# Mutating a nanobody against the putative regulatory protein J6B35_06310

The target was the bacterial putative regulatory protein J6B35_06310, or possibly one domain of it.

Target sequence: MKLVNIGFGNLINADRVVAVISPESAPAKRMIQECKERAQLIDATHGRKTKGVIITDSDNVVLSFLTAEQLLARFNDQKGGQGFGFEE

Starting nanobody (VHH), 125 residues: EVQLQASGGGFVQPGGSLRLSCAASGYTSSLRFMGWFRQAPGKEREFVSAIINIGGSYTYYADSVKGRFTISRDNSKNTVYLQMNSLRAEDTATYYCAPILFLSDSGSGTYVLYWGQGTQVTVSS

In silico complex, binder last:
């Protein structure tokens, strides 16, 4: 088990993270609203603007003030993925 | 670990259709963010489509395939499909499926956990 800080000392088990996405796309906005309606939305922003969306294998979605890119960097060491087409 | 096999490619005329399949096997059933990518000879691999399944189904498409391609997932959770309609010569490529860790809003930035074997799609007169 590897715990990762996603803001304000909130820890998440990186082994349970499916993906990280930006909150700005239409699919992401719909997902966030629908997860909220199903009581599967965990708000870890402490009132700050949501900049990253964490998707878990328990069908919960976690909101963070860290950007999806910052979250990716923290989780990527655990997953061993490849990046391509990355602009920034 | 997890093995991904893309299949269903073939030779088709312009305007035709194909359906690709991506079967996953191995140790994890948590592959919920899956994508299709393609690579034409002499070009870089590019994003085509993606699907996330978490209580609901949420889909992403590259602009070049919107309205022509449809991604879907079997309720059994181990097979993802890409229905490709109105095919054009520029769709000719090797198509790959892969689990995604990160996808930018436009698909221009992507982190893929690992690649499976591809399937060839050829669109020609």
């Amino acid at each position: 088990m590897k715990l990762v800080n996603i803001g304000f000392g909130n820890l998440i088990n990186a082994d349970r993270v499916v993906a990280v996405i930006s909150p700005e796309s239409a699919p992401a906005k719909r997902m966030i609203q629908e997860c909220k309606e199903r009581a599967q939305l965990i708000d870890a922003t402490h009132g700050r603007k949501t900049k990253g969306v964490i998707i878990t294998d328990s069908d919960n979605v976690v909101l963070s003030f860290l950007t999806a890119e910052q979250l990716l960097a923290r989780f990527n060491d655990q997953k061993g993925g490849q990046g391509f087409g990355f602009e920034e | 670990e997890v093995q991904l096999q893309a299949s269903g490619g073939g030779f088709v005329q312009p305007g035709g259709s194909l359906r690709l399949s991506c079967a996953a096997s191995g140790y994890t059933s948590s592959l919920r963010f899956m994508g299709w990518f393609r690579q034409a000879p002499g070009k870089e691999r590019e994003f085509v489509s993606a699907i996330i399944n978490i209580g609901g189904s949420y889909t992403y498409y590259a602009d070049s395939v919107k309205g022509r391609f449809t991604i879907s997932r079997d309720n059994s959770k181990n097979t993802v499909y890409l229905q490709m309609n109105s095919l054009r010569a520029e769709d000719t490529a090797t198509y790959y499926c892969a689990p995604i860790l990160f996808l930018s809003d436009s698909g221009s930035g992507t982190y893929v956990l690992y690649w499976g074997q591809g399937t060839q799609v050829t669109v020609s007169s």

The site spanned target strands carrying Val18 to Ile21 and Ile55, the helix from Pro27 to Arg38, a helix around Leu72, and the C-terminal tail. The binder's CDR1 lay over the strands, CDR2 against the first helix, and CDR3 toward the second helix and tail. Numbering is sequential along each chain rather than by an antibody scheme.

All structures and binding effects were computed, not measured. Each step made one mutation in the running best.

## 1. N53S

Binder Asn53, in CDR2, had no stable contact with the target. N53S was predicted to enhance affinity and became the running best. Ser53 only grazed target Asp59. Elsewhere, binder Tyr60 gained a hydrogen bond to target Ser25, while binder Ile52 and Asp105 stopped packing against target Ile21 and Glu24, respectively. The benefit was probably indirect, perhaps through how the loop settled.

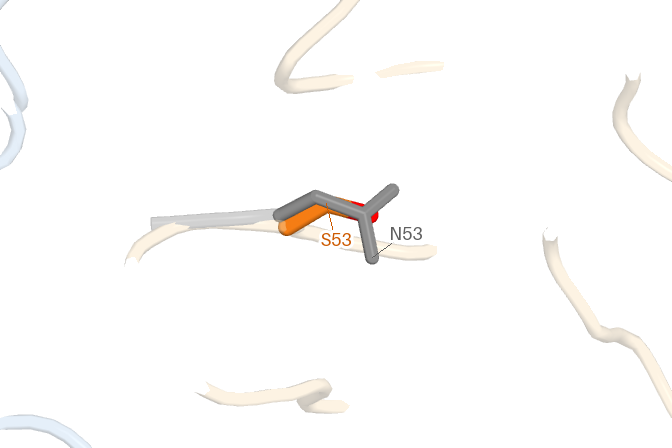
N53S, with the old side chain gray and the new one orange; target residues, blue in close-ups, are too distant to appear here. Dashes in these pictures mark polar contacts in a single prediction; the text counts only contacts that most of the models share.

## 2. G56D

Binder Gly56, also in CDR2, brushed target Arg38. G56D yielded a binder expected to grip less firmly than the running best, and it was dropped. Asp56 formed a salt bridge with target Arg30 but sat near the like charge of Glu34, and binder Tyr60 lost its bond to target Ser25. Repulsion may have outweighed the new ion pair, or the loop may have needed glycine's flexibility.

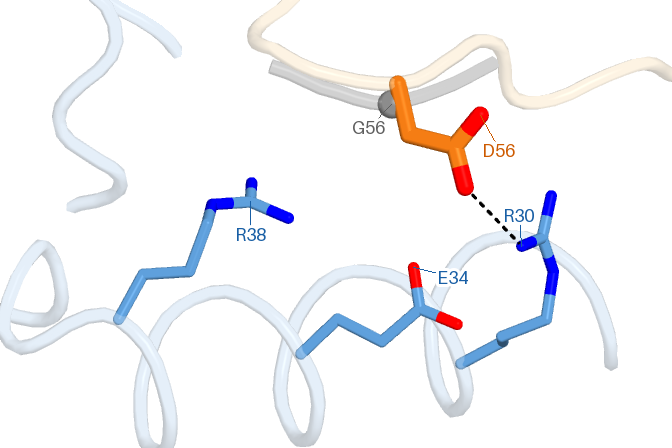
G56D, with target Arg30, Glu34 and Arg38.

## 3. Y58I

Binder Tyr58, in CDR2, lay against target Arg30, Met31 and Glu34 and hydrogen-bonded to Glu34 and Arg38. The predicted outcome of Y58I was a large loss of affinity, so tyrosine stayed. The variant could not be placed reliably on the target. Isoleucine has neither a flat ring nor a hydroxyl, and presumably could not hold the helix in the same way.

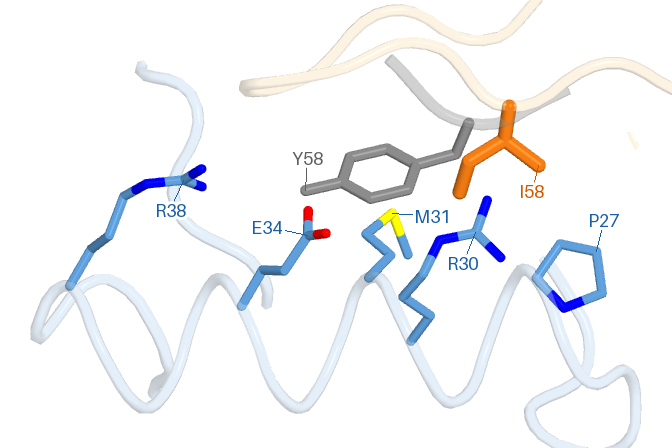
Y58I, with target Pro27, Arg30, Met31, Glu34 and Arg38.

## 4. Y111F

Binder Tyr111, in CDR3, touched target Leu72, Asn76 and Gly83, with a hydrogen bond to Asn76. Relative to the running best, Y111F seemed to leave modelled complex formation about unchanged and was not kept. Phe111 lost the hydrogen bond but retained those neighbours and added target Gly81, Gln82 and Phe86. The hydroxyl looked dispensable, although the wider packing may have compensated.

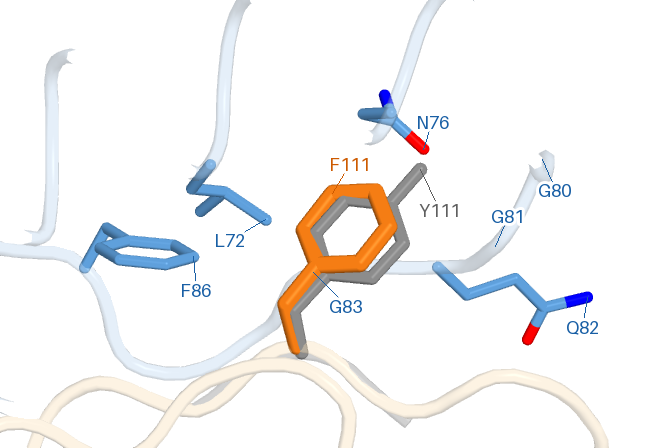
Y111F, with target Leu72, Asn76, Gly80 to Gly83, and Phe86.

## 5. Y111L

Leucine next replaced the same tyrosine beside target Leu72, Asn76 and Gly83. For Y111L, expected binding was weaker than the running best's, and it was set aside. Leu111 touched target Leu72 and Phe84 but no longer Asn76 or Gly83. A short, branched hydrocarbon apparently offered too little in exchange for the contacts it gave up.

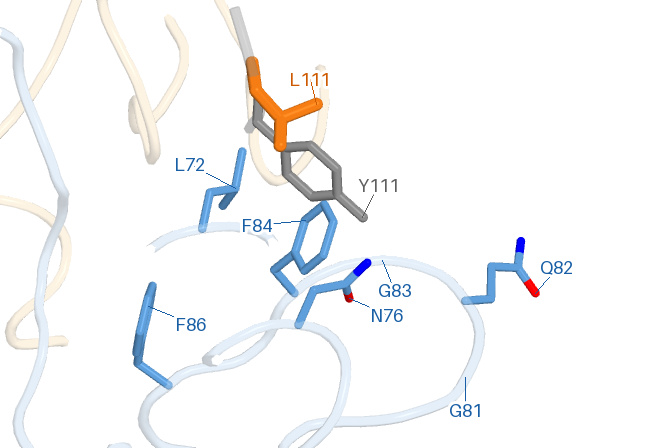
Y111L, with target Leu72, Asn76, Gly81 to Phe84, and Phe86.

## 6. I52F

Binder Ile52, in CDR2, rested on target Met31 and Ile55. I52F was predicted to lower affinity and was dropped. Phe52 reached the same partners, but the hydrogen bonds from binder Tyr58 to target Arg38 and from binder Tyr60 to target Ser25 disappeared. The larger ring probably nudged its neighbours out of position.

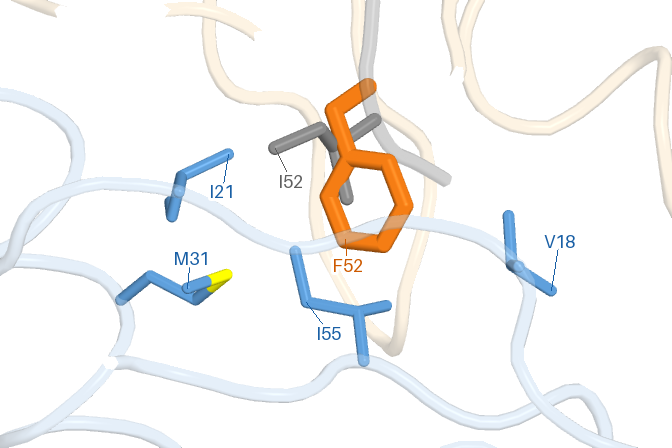
I52F, with target Val18, Ile21, Met31 and Ile55.

## 7. G109M

Binder Gly109, in CDR3, made only glancing contact with target Phe86. G109M gave a binder computed to grip about as firmly as the running best, which stood. Met109 merely skimmed target Gly85 and Phe86, apparently finding no pocket. Binder Tyr60 again lost its bond to target Ser25, suggesting that this bond alone did not decide the earlier outcomes.

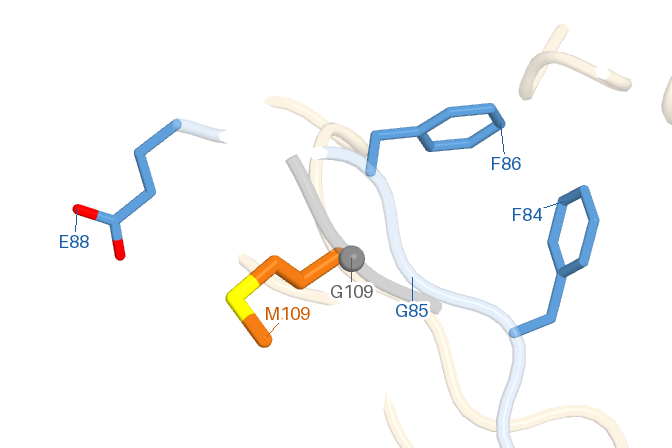
G109M, with target Phe84, Gly85, Phe86 and Glu88.

## 8. T110V

Binder Thr110, in CDR3, lightly touched target Phe84 and Phe86 in the running best. The prediction for T110V was a large loss of affinity, and threonine stayed. No dependable model of the complex emerged. Valine is nearly the same size, so the hydroxyl may have supported the loop's conformation, but the sparse target contacts did not explain so large an effect.

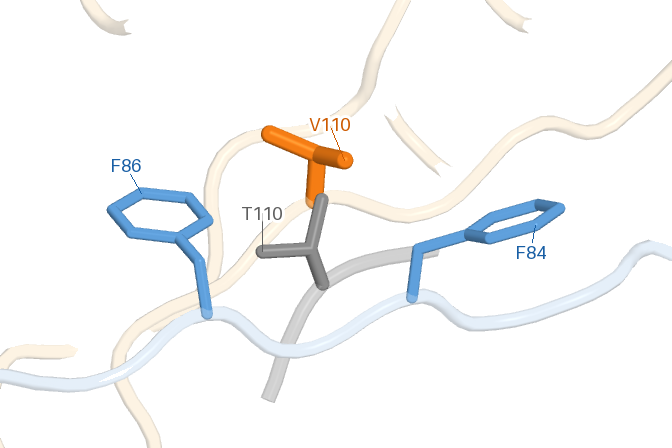
T110V, with target Phe84 and Phe86.

## 9. L113F

Binder Leu113, late in CDR3, scarcely reached target Gly81. L113F appeared to leave predicted complex formation essentially unaffected and was not carried forward. Phe113 leaned against target Lys79. Contact with a flexible lysine, probably at the rim of the interface, seemed to add little.

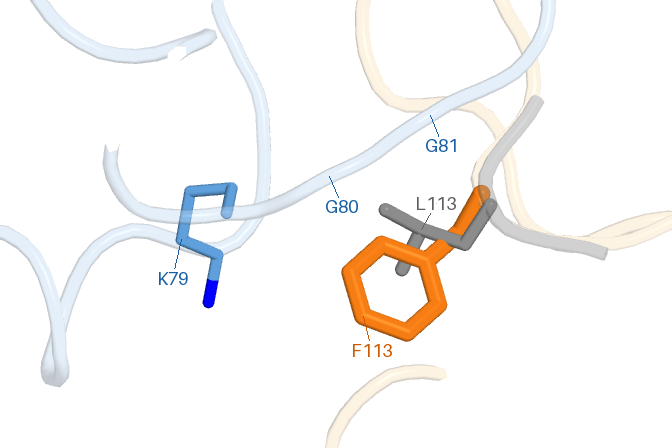
L113F, with target Lys79, Gly80 and Gly81.

## 10. Y58N

This step returned to binder Tyr58, which covered target Arg30, Met31 and Glu34 and bonded to Glu34 and Arg38. For Y58N, binding was expected to be far weaker than the running best's, and it was rejected. There was no trustworthy bound structure. With neither a smaller polar residue nor an aliphatic one substituting, the helix likely required tyrosine's combination of reach, ring surface and hydroxyl.

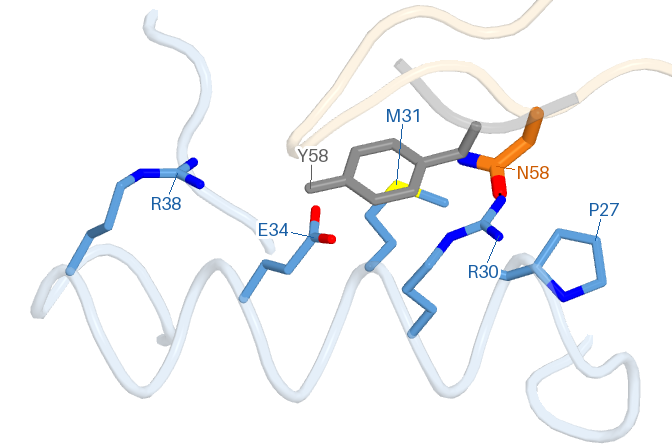
Y58N, with target Pro27, Arg30, Met31, Glu34 and Arg38.

## 11. I54K

Binder Ile54, in CDR2, nestled against target Met31, Ile55 and Asp59, and its backbone hydrogen-bonded to Arg38. I54K was predicted to lower affinity sharply and was discarded. Lys54 lay against target Cys35, Asp59 and Val61 and bonded to Gln40 and the Asp59 backbone. However, it left Met31 and Ile55, binder Arg32 lost its salt bridge to target Asp59, and binder Tyr58 and Tyr60 lost their bonds to target Arg38 and Ser25. A charge probably suited this largely nonpolar patch poorly.

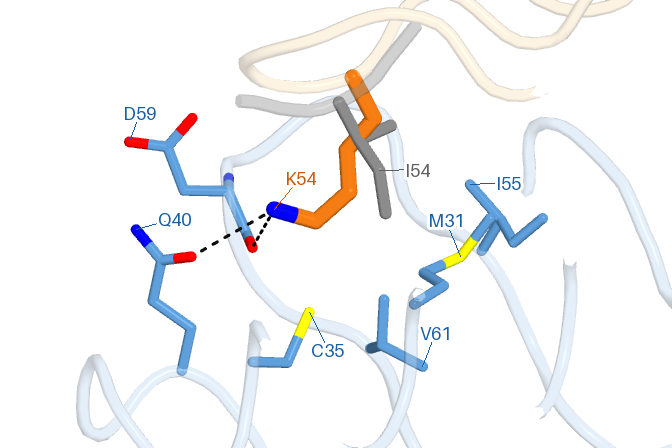
I54K, with target Met31, Cys35, Gln40, Ile55, Asp59 and Val61.

## 12. I54F

Phenylalanine then replaced binder Ile54 against target Met31, Ile55 and Asp59. I54F yielded a binder modelled to grip far less firmly, so isoleucine remained. Phe54 kept those partners and added target Cys35 and Val61, but the binder shifted, and its Tyr58 and Tyr60 lost their bonds to target Arg38 and Ser25. Taken with lysine, this suggested room only for a compact side chain.

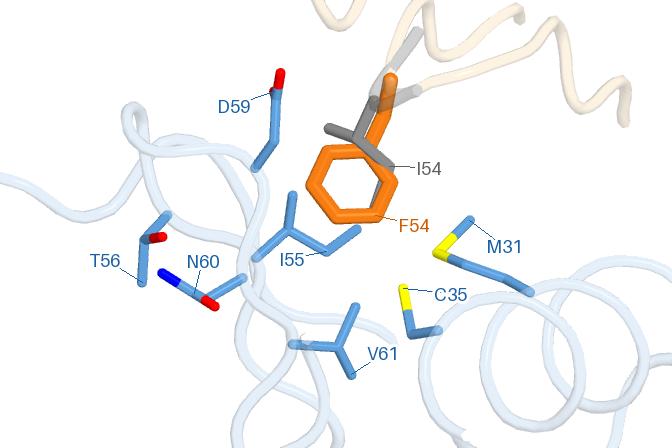
I54F, with target Met31, Cys35, Ile55, Asp59 and Val61 among the residues drawn.

## 13. Y111K

Binder Tyr111 still contacted target Leu72 and Gly83 and was hydrogen-bonded to Asn76. Relative to the running best, Y111K was predicted to favor complex formation, and it was carried forward with N53S. Lys111 retained only target Leu72. Elsewhere, binder Arg32 and Ile54 gained packing against target Ser58, and binder Phe33 against target Ile55.

The lysine's own contacts did not explain the gain. Attraction to the target's acidic tail, Glu87 and Glu88, was one possibility, and something neither phenylalanine nor leucine could offer, though no salt bridge appeared at this step.

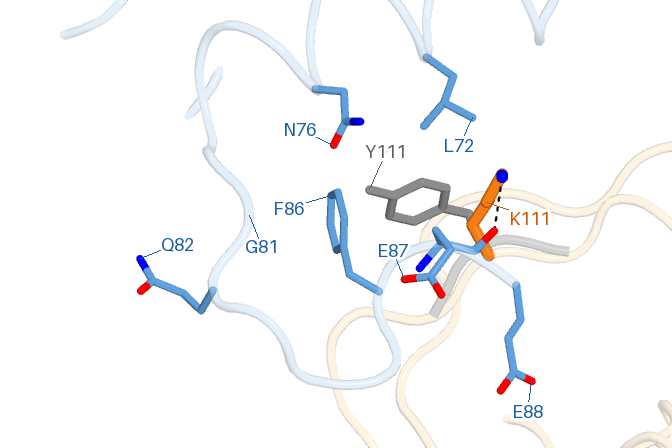
Y111K, with target Leu72, Asn76, Gly81, Gln82 and Phe86 to Glu88.

## 14. F33V

Binder Phe33, in CDR1, sat on target Ala19, Ile21 and Ile55. The predicted outcome of F33V was a gain of affinity, and it joined the running best. Val33 kept Ala19 and Ile55, while binder Ile52 and Leu103 took over target Ile21. Leu103 also gained a backbone-to-backbone hydrogen bond with target Ser22. In exchange, binder Ile52 left target Ile55, and binder Asp105 lost its bond to Ser22. Removing the ring probably let CDR3 settle closer along the target strand.

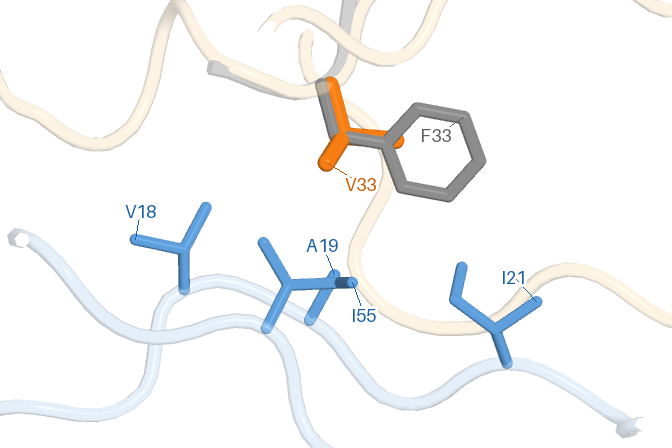
F33V, with target Val18, Ala19, Ile21 and Ile55.

## 15. L101S

Binder Leu101, in CDR3, paired its backbone with that of target Val20 and touched Phe86. For L101S, expected binding was on par with the running best's, and leucine stayed. Ser101 preserved the pairing, contacted target Phe84 and hydrogen-bonded to the Gly85 backbone. The main chain seemed to matter more here than the side chain.

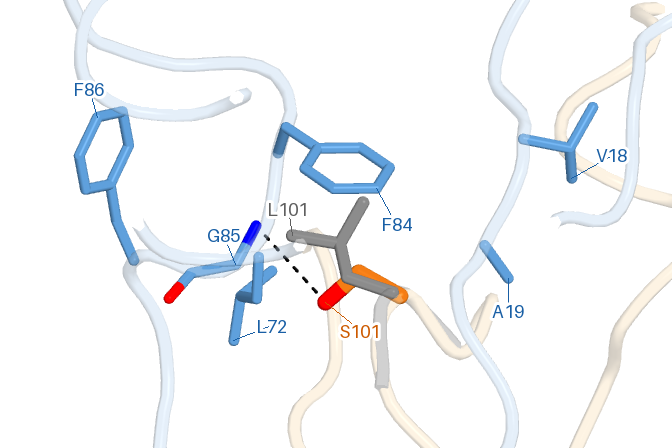
L101S, with target Val18, Ala19, Leu72 and Phe84 to Phe86.

## 16. F102Y

Binder Phe102, in CDR3, lay among target Val20, Ala68, Glu69 and Leu72. F102Y was predicted to roughly preserve affinity and was not adopted. Tyr102 kept that packing and added a hydrogen bond to Glu69. The bond may only have repaid the cost of taking water away from the hydroxyl and carboxylate.

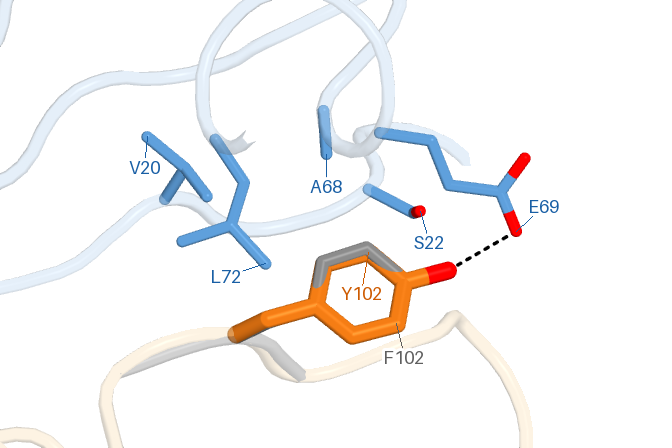
F102Y, with target Val20, Ser22, Ala68, Glu69 and Leu72.

## 17. F102L

Leucine then replaced binder Phe102 among target Val20, Ala68, Glu69 and Leu72. F102L gave a binder computed to hold about as firmly as the running best, which was retained. Leu102 touched the same residues, suggesting that this patch accepted hydrophobic bulk with or without a ring.

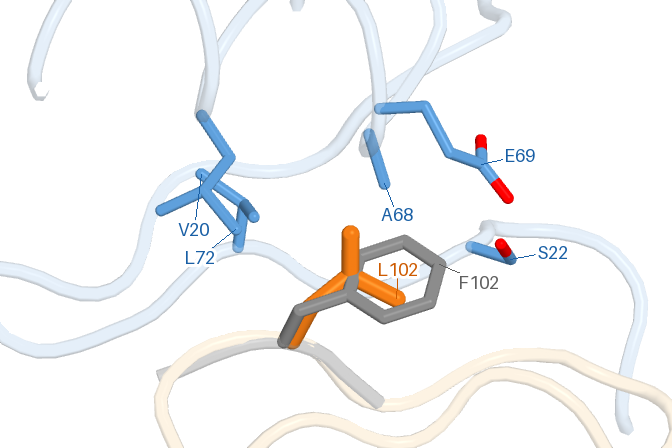
F102L, with target Val20, Ser22, Ala68, Glu69 and Leu72.

## The final design and what the target wants

The overall best was N53S+Y111K+F33V. Its predicted binding was far better than the starting design's, and its interface was modelled with confidence.

Final sequence: EVQLQASGGGFVQPGGSLRLSCAASGYTSSLRVMGWFRQAPGKEREFVSAIISIGGSYTYYADSVKGRFTISRDNSKNTVYLQMNSLRAEDTATYYCAPILFLSDSGSGTKVLYWGQGTQVTVSS

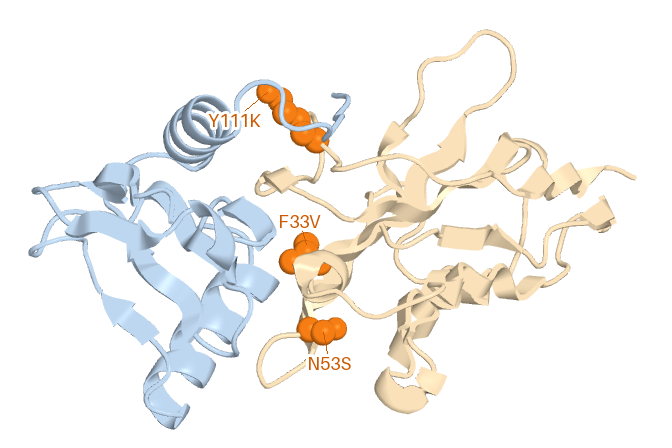
The whole final complex, with the target pale blue, the binder pale orange and the side chains that differ from the start as orange spheres.

Against the target helix around Met31, the predictions favored tyrosine at binder position 58, bonded to target Glu34 and Arg38, and compact isoleucines at 52 and 54. Serine was preferred to asparagine at 53, and glycine to aspartate at 56. Over the strands, they favored a small hydrophobic residue, valine, at 33, beside binder Arg32 and its salt bridge to target Asp59.

CDR3 contributed much through its backbone, with binder Leu101 and Leu103 pairing along target Val20 and Ser22, and binder Val112 with target Glu87. The predictions favored threonine at 110 and lysine at 111, which in the final model lay against target Leu72 and Phe86 and formed a salt bridge with Glu88. Binder position 102 accepted phenylalanine, tyrosine or leucine, and the mutations tried at 101, 109 and 113 made little difference.

The predictions argued against replacing binder Tyr58 or Thr110, enlarging position 52 or 54, and placing a positive charge at 54 or a negative one at 56. They favored preserving the fit of CDR2 against the helix over adding contacts that disturbed it.